The target was a DUF4189 domain-containing protein from an Alphaproteobacteria bacterium.

Target sequence: MIRITGFAAAAFLVSAATASADYGAIYFSQDTGAYGYSWNYRTQEAAEDAAYNECRRHRSRPRDCVMATWFRNACGALAVGDGNGWGASWGRTIREAERKALNTCRDYNNTGCRVEVSFCSDQ

Starting nanobody, numbered sequentially along the chain: EVQLQASGGGLVQAGGSLRLSCAASGSIFRFYSVAWYRQSPGKERELVAKSSRGRIYYADSVKGRFTISNDAAKNTVDLQMNSLKPEDTAVYYCNAARPLSPGADDDYEDVWGQGTQVTVSS

The predicted pose of the binder on its target:
């Protein structure tokens, strides 16, 4: 005889609060090739400040750190080519962010574009 | 609310130099694009120089004389203006683009500052 099994109703609470915002950013110095990046920040401004400061603290002491990209509950990537030509983007996955960053790098007519860094905001 | 402030204007003789600075109430380096515009009396506001994600553009009338650059120590984006001419006389404004969402290319807020007067006498 097959047993009768009870079931328990489980309430799943999924809200914007349970998927709290995690921010990341990437800053890049074309003059030096230095970069800074950040993840796991609660605000866009905090993520940007952290990535900028990391870029600026690089041993080469870059003076031209600029925003490459930022992302929220997502992944970002920086691609760098010959002569420190570059592109950056974001995506829902690392692979999407990398593909888009490489495409952006190539769209600026750079050669030798390769992914330099890629990560997700919640790492 | 983010606000921009342009400064460094003044009166200068033709052939002289001035350095303008654009600052933000936070960090100007949170913006992916900073641009300098100018407006002479009776004319439309025109783009002078722009830095956007490290790409730099100059109006033909200022190429070789003006340089846009970052000043990390002052937390400003500067416009160095050399070999000034009377036709450079204008109110100069800075504008910055702030990303509002991921993929900042098409979702951003333009922020403007108060202008600074540059007067070049012959």
């Amino acid at each position: 005889m097959i047993r009768i099994t009870g079931f328990a109703a489980a309430a799943f609470l999924v809200s914007a609060a349970t998927a709290s915002a995690d921010y990341g950013a990437i800053y890049f110095s074309q003059d030096t090739g230095a970069y800074g990046y950040s993840w796991n920040y609660r605000t866009q401004e905090a993520a940007e400040d952290a990535a900028y400061n990391e870029c600026r603290r690089h041993r080469s002491r870059p003076r031209d750190c600029v925003m490459a990209t930022w992302f929220r509950n997502a992944c970002g990537a920086l691609a760098v080519g010959d002569g420190n030509g570059w592109g950056a983007s974001w995506g829902r996955t690392i692979r999407e962010a990398e593909r888009k960053a490489l495409n952006t790098c190539r769209d600026y007519n750079n050669t030798g574009c390769r992914v330099e860094v890629s990560f997700c905001s919640d790492q | 609310e983010v606000q921009l402030q342009a400064s460094g204007g003044g009166l200068v003789q033709a052939g002289g130099s001035l350095r303008l600075s654009c600052a933000a109430s936070g960090s100007i380096f949170r913006f992916y694009s900073v641009a300098w515009y100018r407006q002479s009396p009776g004319k439309e506001r025109e783009l002078v120089a722009k830095s956007s994600r490290g790409r730099i553009y100059y109006a033909d009338s200022v190429k070789g004389r003006f340089t846009i650059s970052n000043d990390a120590a002052k937390n400003t984006v500067d416009l160095q203006m050399n070999s000034l001419k009377p036709e450079d006389t204008a109110v100069y404004y800075c504008n910055a683009a702030r990303p509002l969402s991921p993929g900042a290319d098409d979702d951003y807020e333009d922020v403007w500052g108060q202008g600074t007067q540059v007067t070049v006498s012959s």

All structures and binding effects described here were predicted by a model, and experiments might show something different.

The first mutant carried S101G in the nanobody's CDR3, and predicted affinity fell. The serine had only grazed the target's W70, yet with glycine in its place the model could not position the nanobody reliably. So slight a contact did not explain the loss, and the starting design remained the parent sequence.

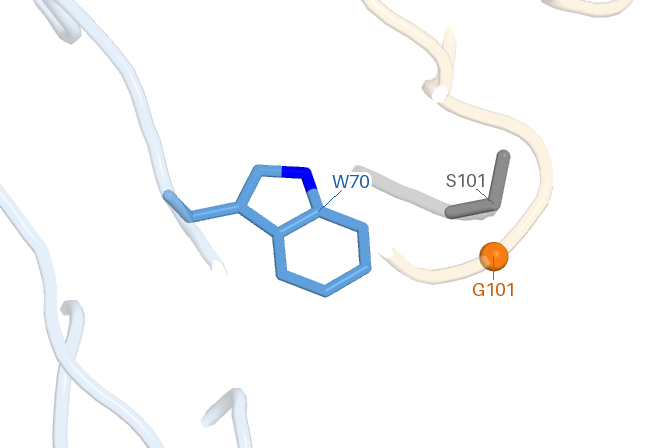
S101G beside the target's W70, with the old side chain in gray, the new one in orange and target residues in blue. These views use one predicted model apiece and draw its polar contacts as dashes; the text follows the consensus of the predictions, so the two can differ.

R30S, in CDR1, was predicted to be very harmful. The arginine had formed a salt bridge with the target's D49 and lain against E45 and E48, all acidic residues on one helix. The mutant had no dependable binding geometry. Serine is short and neutral, so it probably could neither reach these carboxylates nor offset their charge.

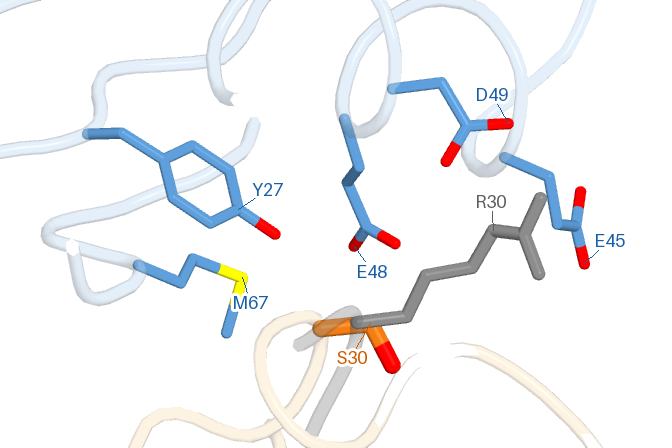
R30S with the target's Y27, E45, E48, D49 and M67.

With F29L/S101E/G103M, predicted affinity dropped steeply. In CDR1, F29 had rested against the target's Y52 and hydrogen bonded through its backbone to Y27, while S101 lightly touched the target's W70 and G103 brushed both W70 and W90. The mutant traded an aromatic ring for a smaller branched group and put longer side chains at two compact loop positions. No trustworthy complex emerged, and the blame could not be assigned to any one swap.

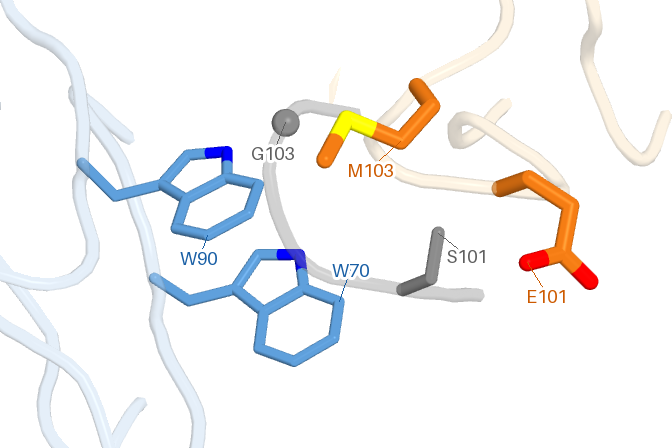
G103M and S101E near the target's W70 and W90, with the mutant laid onto the parent's pose.

The CDR3 swap R98Q also sent predicted affinity sharply down. R98 had made a salt bridge with the target's E45, and without it the nanobody's placement became uncertain. Glutamine is polar and fairly long but has no charge, which suggested that the acidic helix favored a positive partner here as well as at binder position 30.

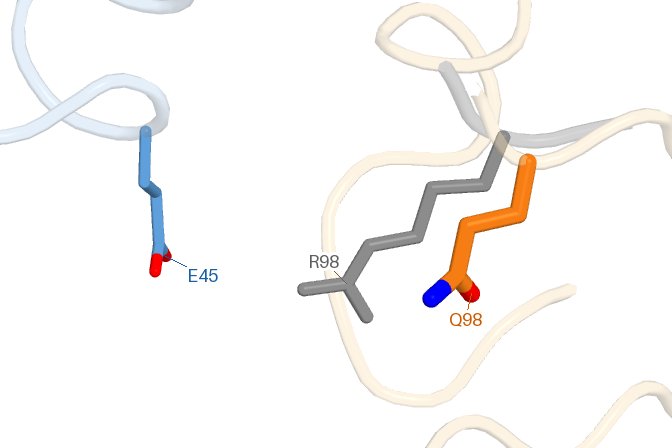
R98Q next to the target's E45.

P99F was predicted to be harmful. This CDR3 proline had sat against W70, on one of the target's strands, and the phenylalanine mutant could not be docked with confidence. An aromatic ring might seem a natural partner for tryptophan, but this one may have been too bulky for the space.

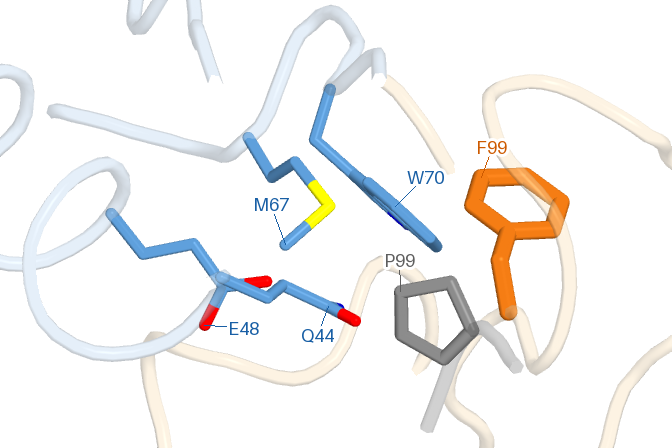
P99F among the target's Q44, E48, M67 and W70.

For G103K, the model predicted a large fall in affinity. The glycine had made only glancing contact with the target's W70 and W90, and the mutant gave no reliable structure to compare. The contacts left the cause open, though a long, positively charged side chain may have been hard to accommodate where CDR3 passed these rings.

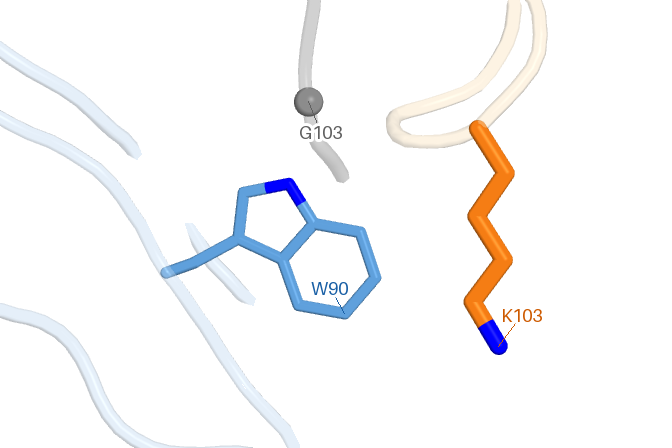
G103K near the target's W90, with the mutant superimposed on the parent's pose.

Next came P102I, which was predicted to do considerable harm. The proline had nestled against the target's W70, R72 and W90, whereas the isoleucine mutant found no convincing position. Both residues are nonpolar, so hydrophobicity alone did not seem to satisfy this site. Isoleucine branches close to the backbone and may have fitted the loop or the target surface poorly.

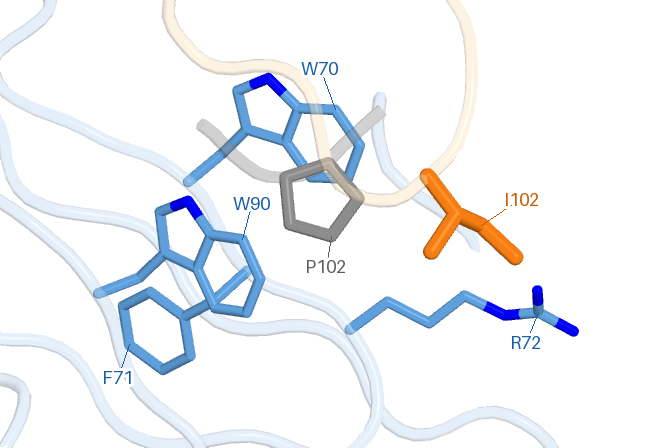
P102I with the target's W70, F71, R72 and W90, the mutant placed on the parent's pose.

F29L/L100K/S101W lowered predicted affinity greatly and left the complex poorly defined. The phenylalanine that had met the target's Y52 was again replaced, while L100 and S101, both at the fringe of the target's W70, took on a charge and a large ring, respectively. Both mutants containing F29L had now fared badly, but each also altered CDR3, so the importance of the F29 ring was not established.

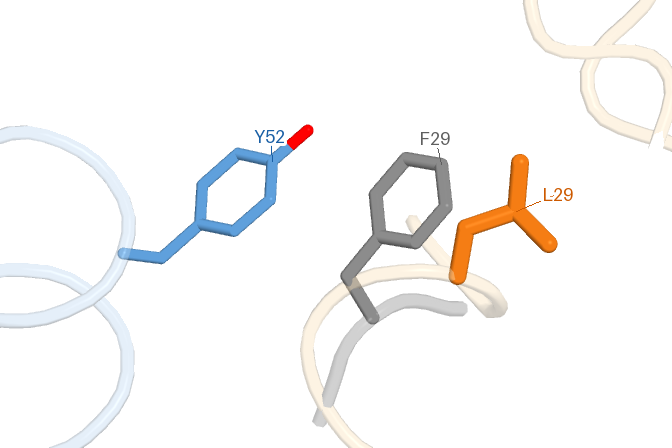
F29L beside the target's Y52.

With P102N, predicted affinity rose. Like the proline, the asparagine lay against the target's R72 and W90, but it touched F71 instead of W70. Its side chain also hydrogen bonded to the backbone of R72, and its own backbone bonded to W90. Asparagine offers a compact polar amide and restores the backbone NH that proline lacks. The new hydrogen bonds plausibly explained why it helped where isoleucine had not, and this mutant became the parent sequence.

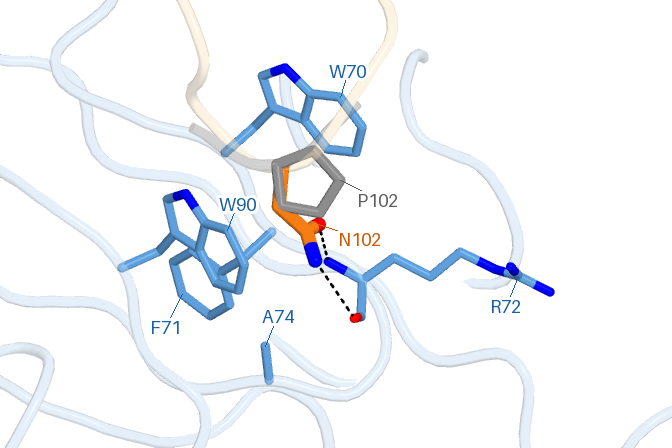
P102N with the target's W70, F71, R72, A74 and W90.

Predicted affinity fell when A104Y was added in CDR3. The alanine had scarcely reached the target's W90, and the tyrosine made fuller contact with it, while the binder's R98 gained a salt bridge with the target's E48. However, the neighboring binder residue G103 lost its main-chain hydrogen bond with the backbone of the target's W70. The larger ring may have shifted the loop, costing more in backbone pairing than it returned in packing.

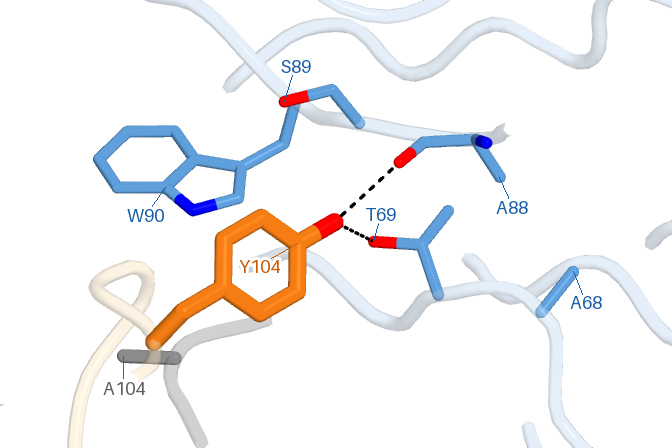
A104Y near the target's A68, T69, A88, S89 and W90.

The mutant R30G/R98L/N102L was predicted to be severely harmful, and its position on the target was unresolved. In the parent, R30 had paired with the target's D49 and touched E45, R98 had hovered by Q44, E45 and E48, and N102 had hydrogen bonded to R72 and W90. Two positive charges and the asparagine amide disappeared together. The result agreed with the earlier single swaps, although it could not separate their contributions.

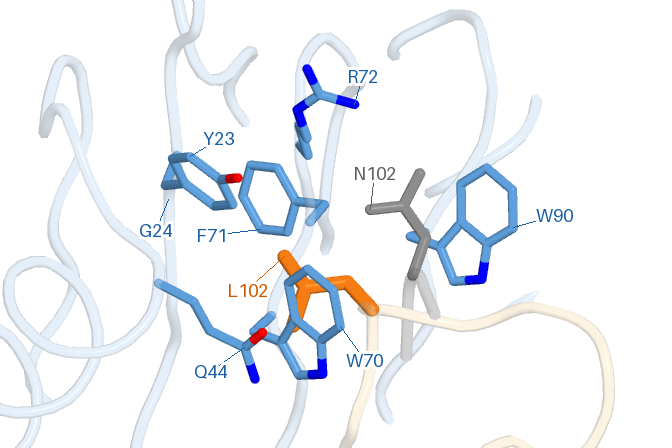
N102L with target residues including W70, F71, R72 and W90, the mutant overlaid on the parent's pose.

R98Q was then tested on the parent containing N102, and predicted affinity again fell a long way, with no credible complex. This time the arginine had only skimmed the target's Q44, E45 and E48, without a salt bridge. Its direct contacts therefore understated its value. Attraction between opposite charges extends beyond touching distance, which may be why the neutral glutamine did badly in both backgrounds.

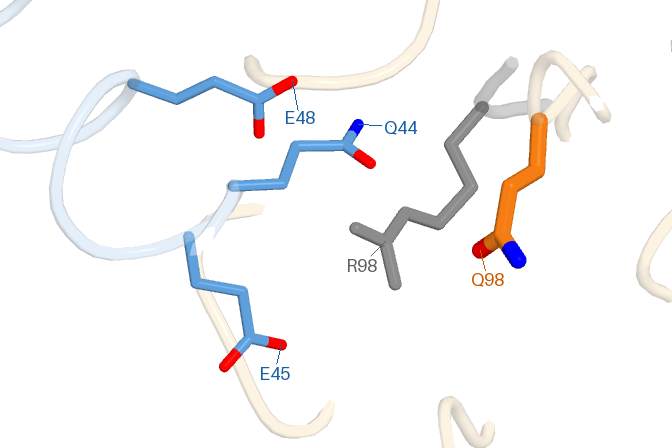
R98Q near the target's Q44, E45 and E48.

S101G was also revisited, and predicted affinity rose substantially. Where serine had merely brushed the target's W70, glycine formed a hydrogen bond to it through the backbone. Elsewhere, the binder's Y32 and R53 settled against W70, and R53 bonded to the backbone of the target's A88. Contacts were lost between R53 and the target's W86, and between the binder's framework residue A72 and the target's R56.

The same swap had been predicted to be harmful when binder position 102 was proline. One interpretation was that glycine's flexibility paid off only once the adjacent asparagine could secure the loop. The parent sequence now carried S101G/P102N.

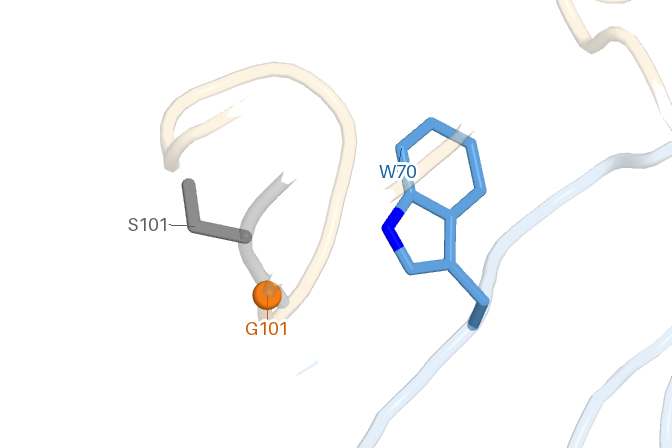
S101G beside the target's W70.

The combination P99S/L100F/G103N was predicted to be helpful. P99 had rested against the target's Q44, M67 and W70. Serine kept the W70 contact, added a hydrogen bond to it, and used its backbone to bond to Q44. F100 remained peripheral, as leucine had been, just touching the target's Q44 and W70. N103 gave up the glycine's hydrogen bonds with W70 and leaned on the target's W90 instead.

Around them, the binder's R98 regained its salt bridge with E45, N102 paired backbone to backbone with the target's R72, and A72 returned to the target's R56, while the binder's Y32 and R53 left W70. A small polar residue at position 99 seemed to fit better than phenylalanine had, but no swap could be credited alone. All three were carried into the parent sequence.

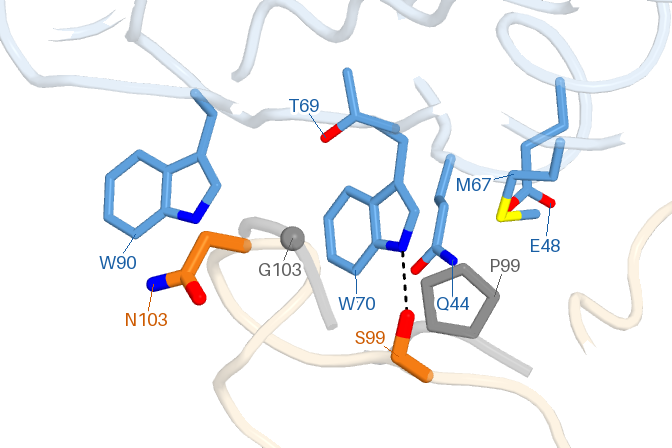
P99S and G103N with the target's Q44, E48, M67, T69, W70 and W90.

R55F, in CDR2, reduced predicted affinity. The arginine had lain against the target's W86 and Y108 and hydrogen bonded to the backbone of W86. Phenylalanine, whose side chain has no hydrogen-bond donor, kept only Y108. The binder gained a salt bridge from R30 to the target's E48 and framework contacts with the target's R63 and D64, but its N102 and A104 lost their backbone pairing with the target's R72 and W70. Removing the CDR2 hydrogen bond may have let the nanobody shift enough to loosen CDR3.

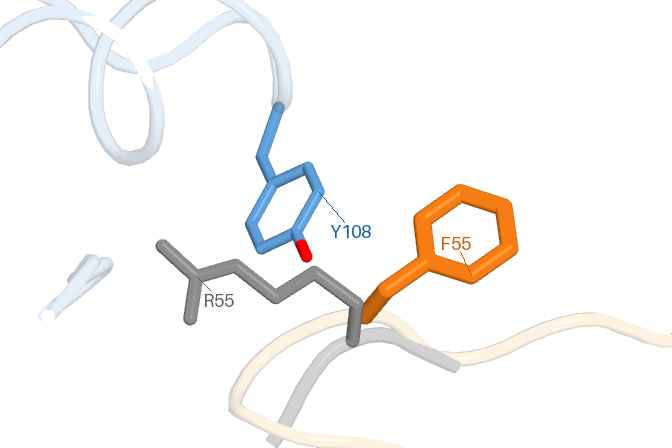
R55F beside the target's Y108, with the parent laid onto the mutant's pose.

Y32R/R98F/N103D brought a steep decline in predicted affinity, and the binding mode could not be determined. In the parent, Y32 of CDR1 had lightly met the target's M67, R98 had paired with E45, and N103 had rested on W90. Losing R98 was a likely contributor, given the R98Q results, but the effects of a new positive charge at 32 and a negative one at 103 could not be distinguished from it.

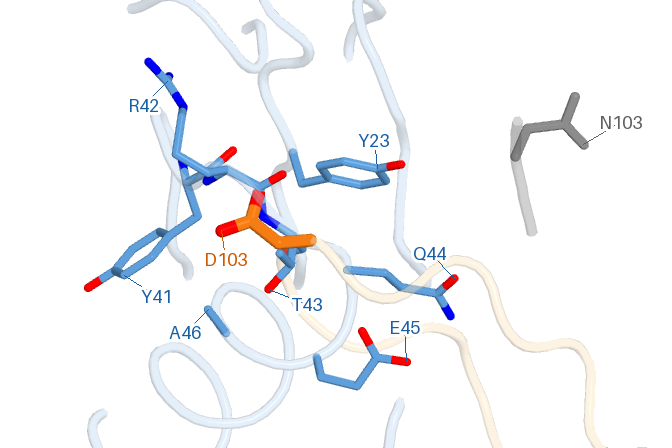
N103D with target residues including Y23, R42, Q44 and E45, the mutant placed on the parent's pose.

The best design overall carried P99S/L100F/S101G/P102N/G103N, all in CDR3. Its predicted affinity was far above that of the starting nanobody, and its interface was modelled with confidence.

Final sequence: EVQLQASGGGLVQAGGSLRLSCAASGSIFRFYSVAWYRQSPGKERELVAKSSRGRIYYADSVKGRFTISNDAAKNTVDLQMNSLKPEDTAVYYCNAARSFGNNADDDYEDVWGQGTQVTVSS

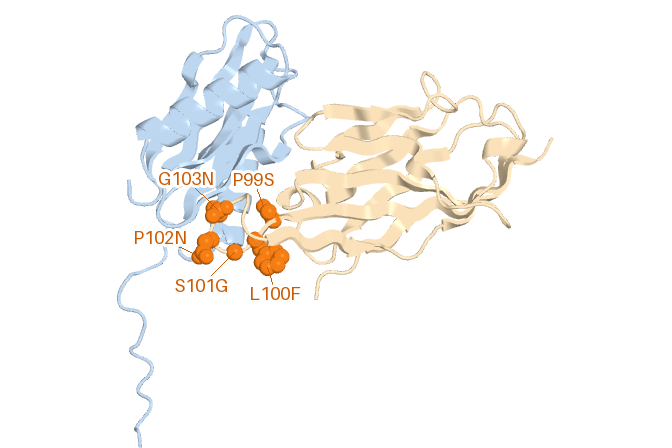
The whole final complex, with the target in pale blue, the binder in pale orange and side chains that differ from the start as orange spheres.

For this target, the predictions favored positive charge facing the acidic helix, with the binder's R30 at the target's D49 and R98 at E45. Every mutant lacking either arginine did much worse. Arginine was also preferred to phenylalanine at binder position 55, where it could both pack and hydrogen bond at the target's W86. The binder's F29 on the target's Y52 and R53 on W86 completed the main CDR1 and CDR2 contacts, though neither was tested alone.

Along the target's W70, R72 and W90, the predictions favored compact CDR3 residues and backbone hydrogen bonding: asparagine at 102, glycine at 101 once that asparagine was present, and alanine at 104. Serine at 99 and asparagine at 103 were supported only as part of a combination. The swaps to avoid were those that removed the key arginines or introduced phenylalanine at 99, isoleucine at 102, lysine at 103 or tyrosine at 104, bearing in mind that a swap's predicted effect could reverse when its neighbor changed.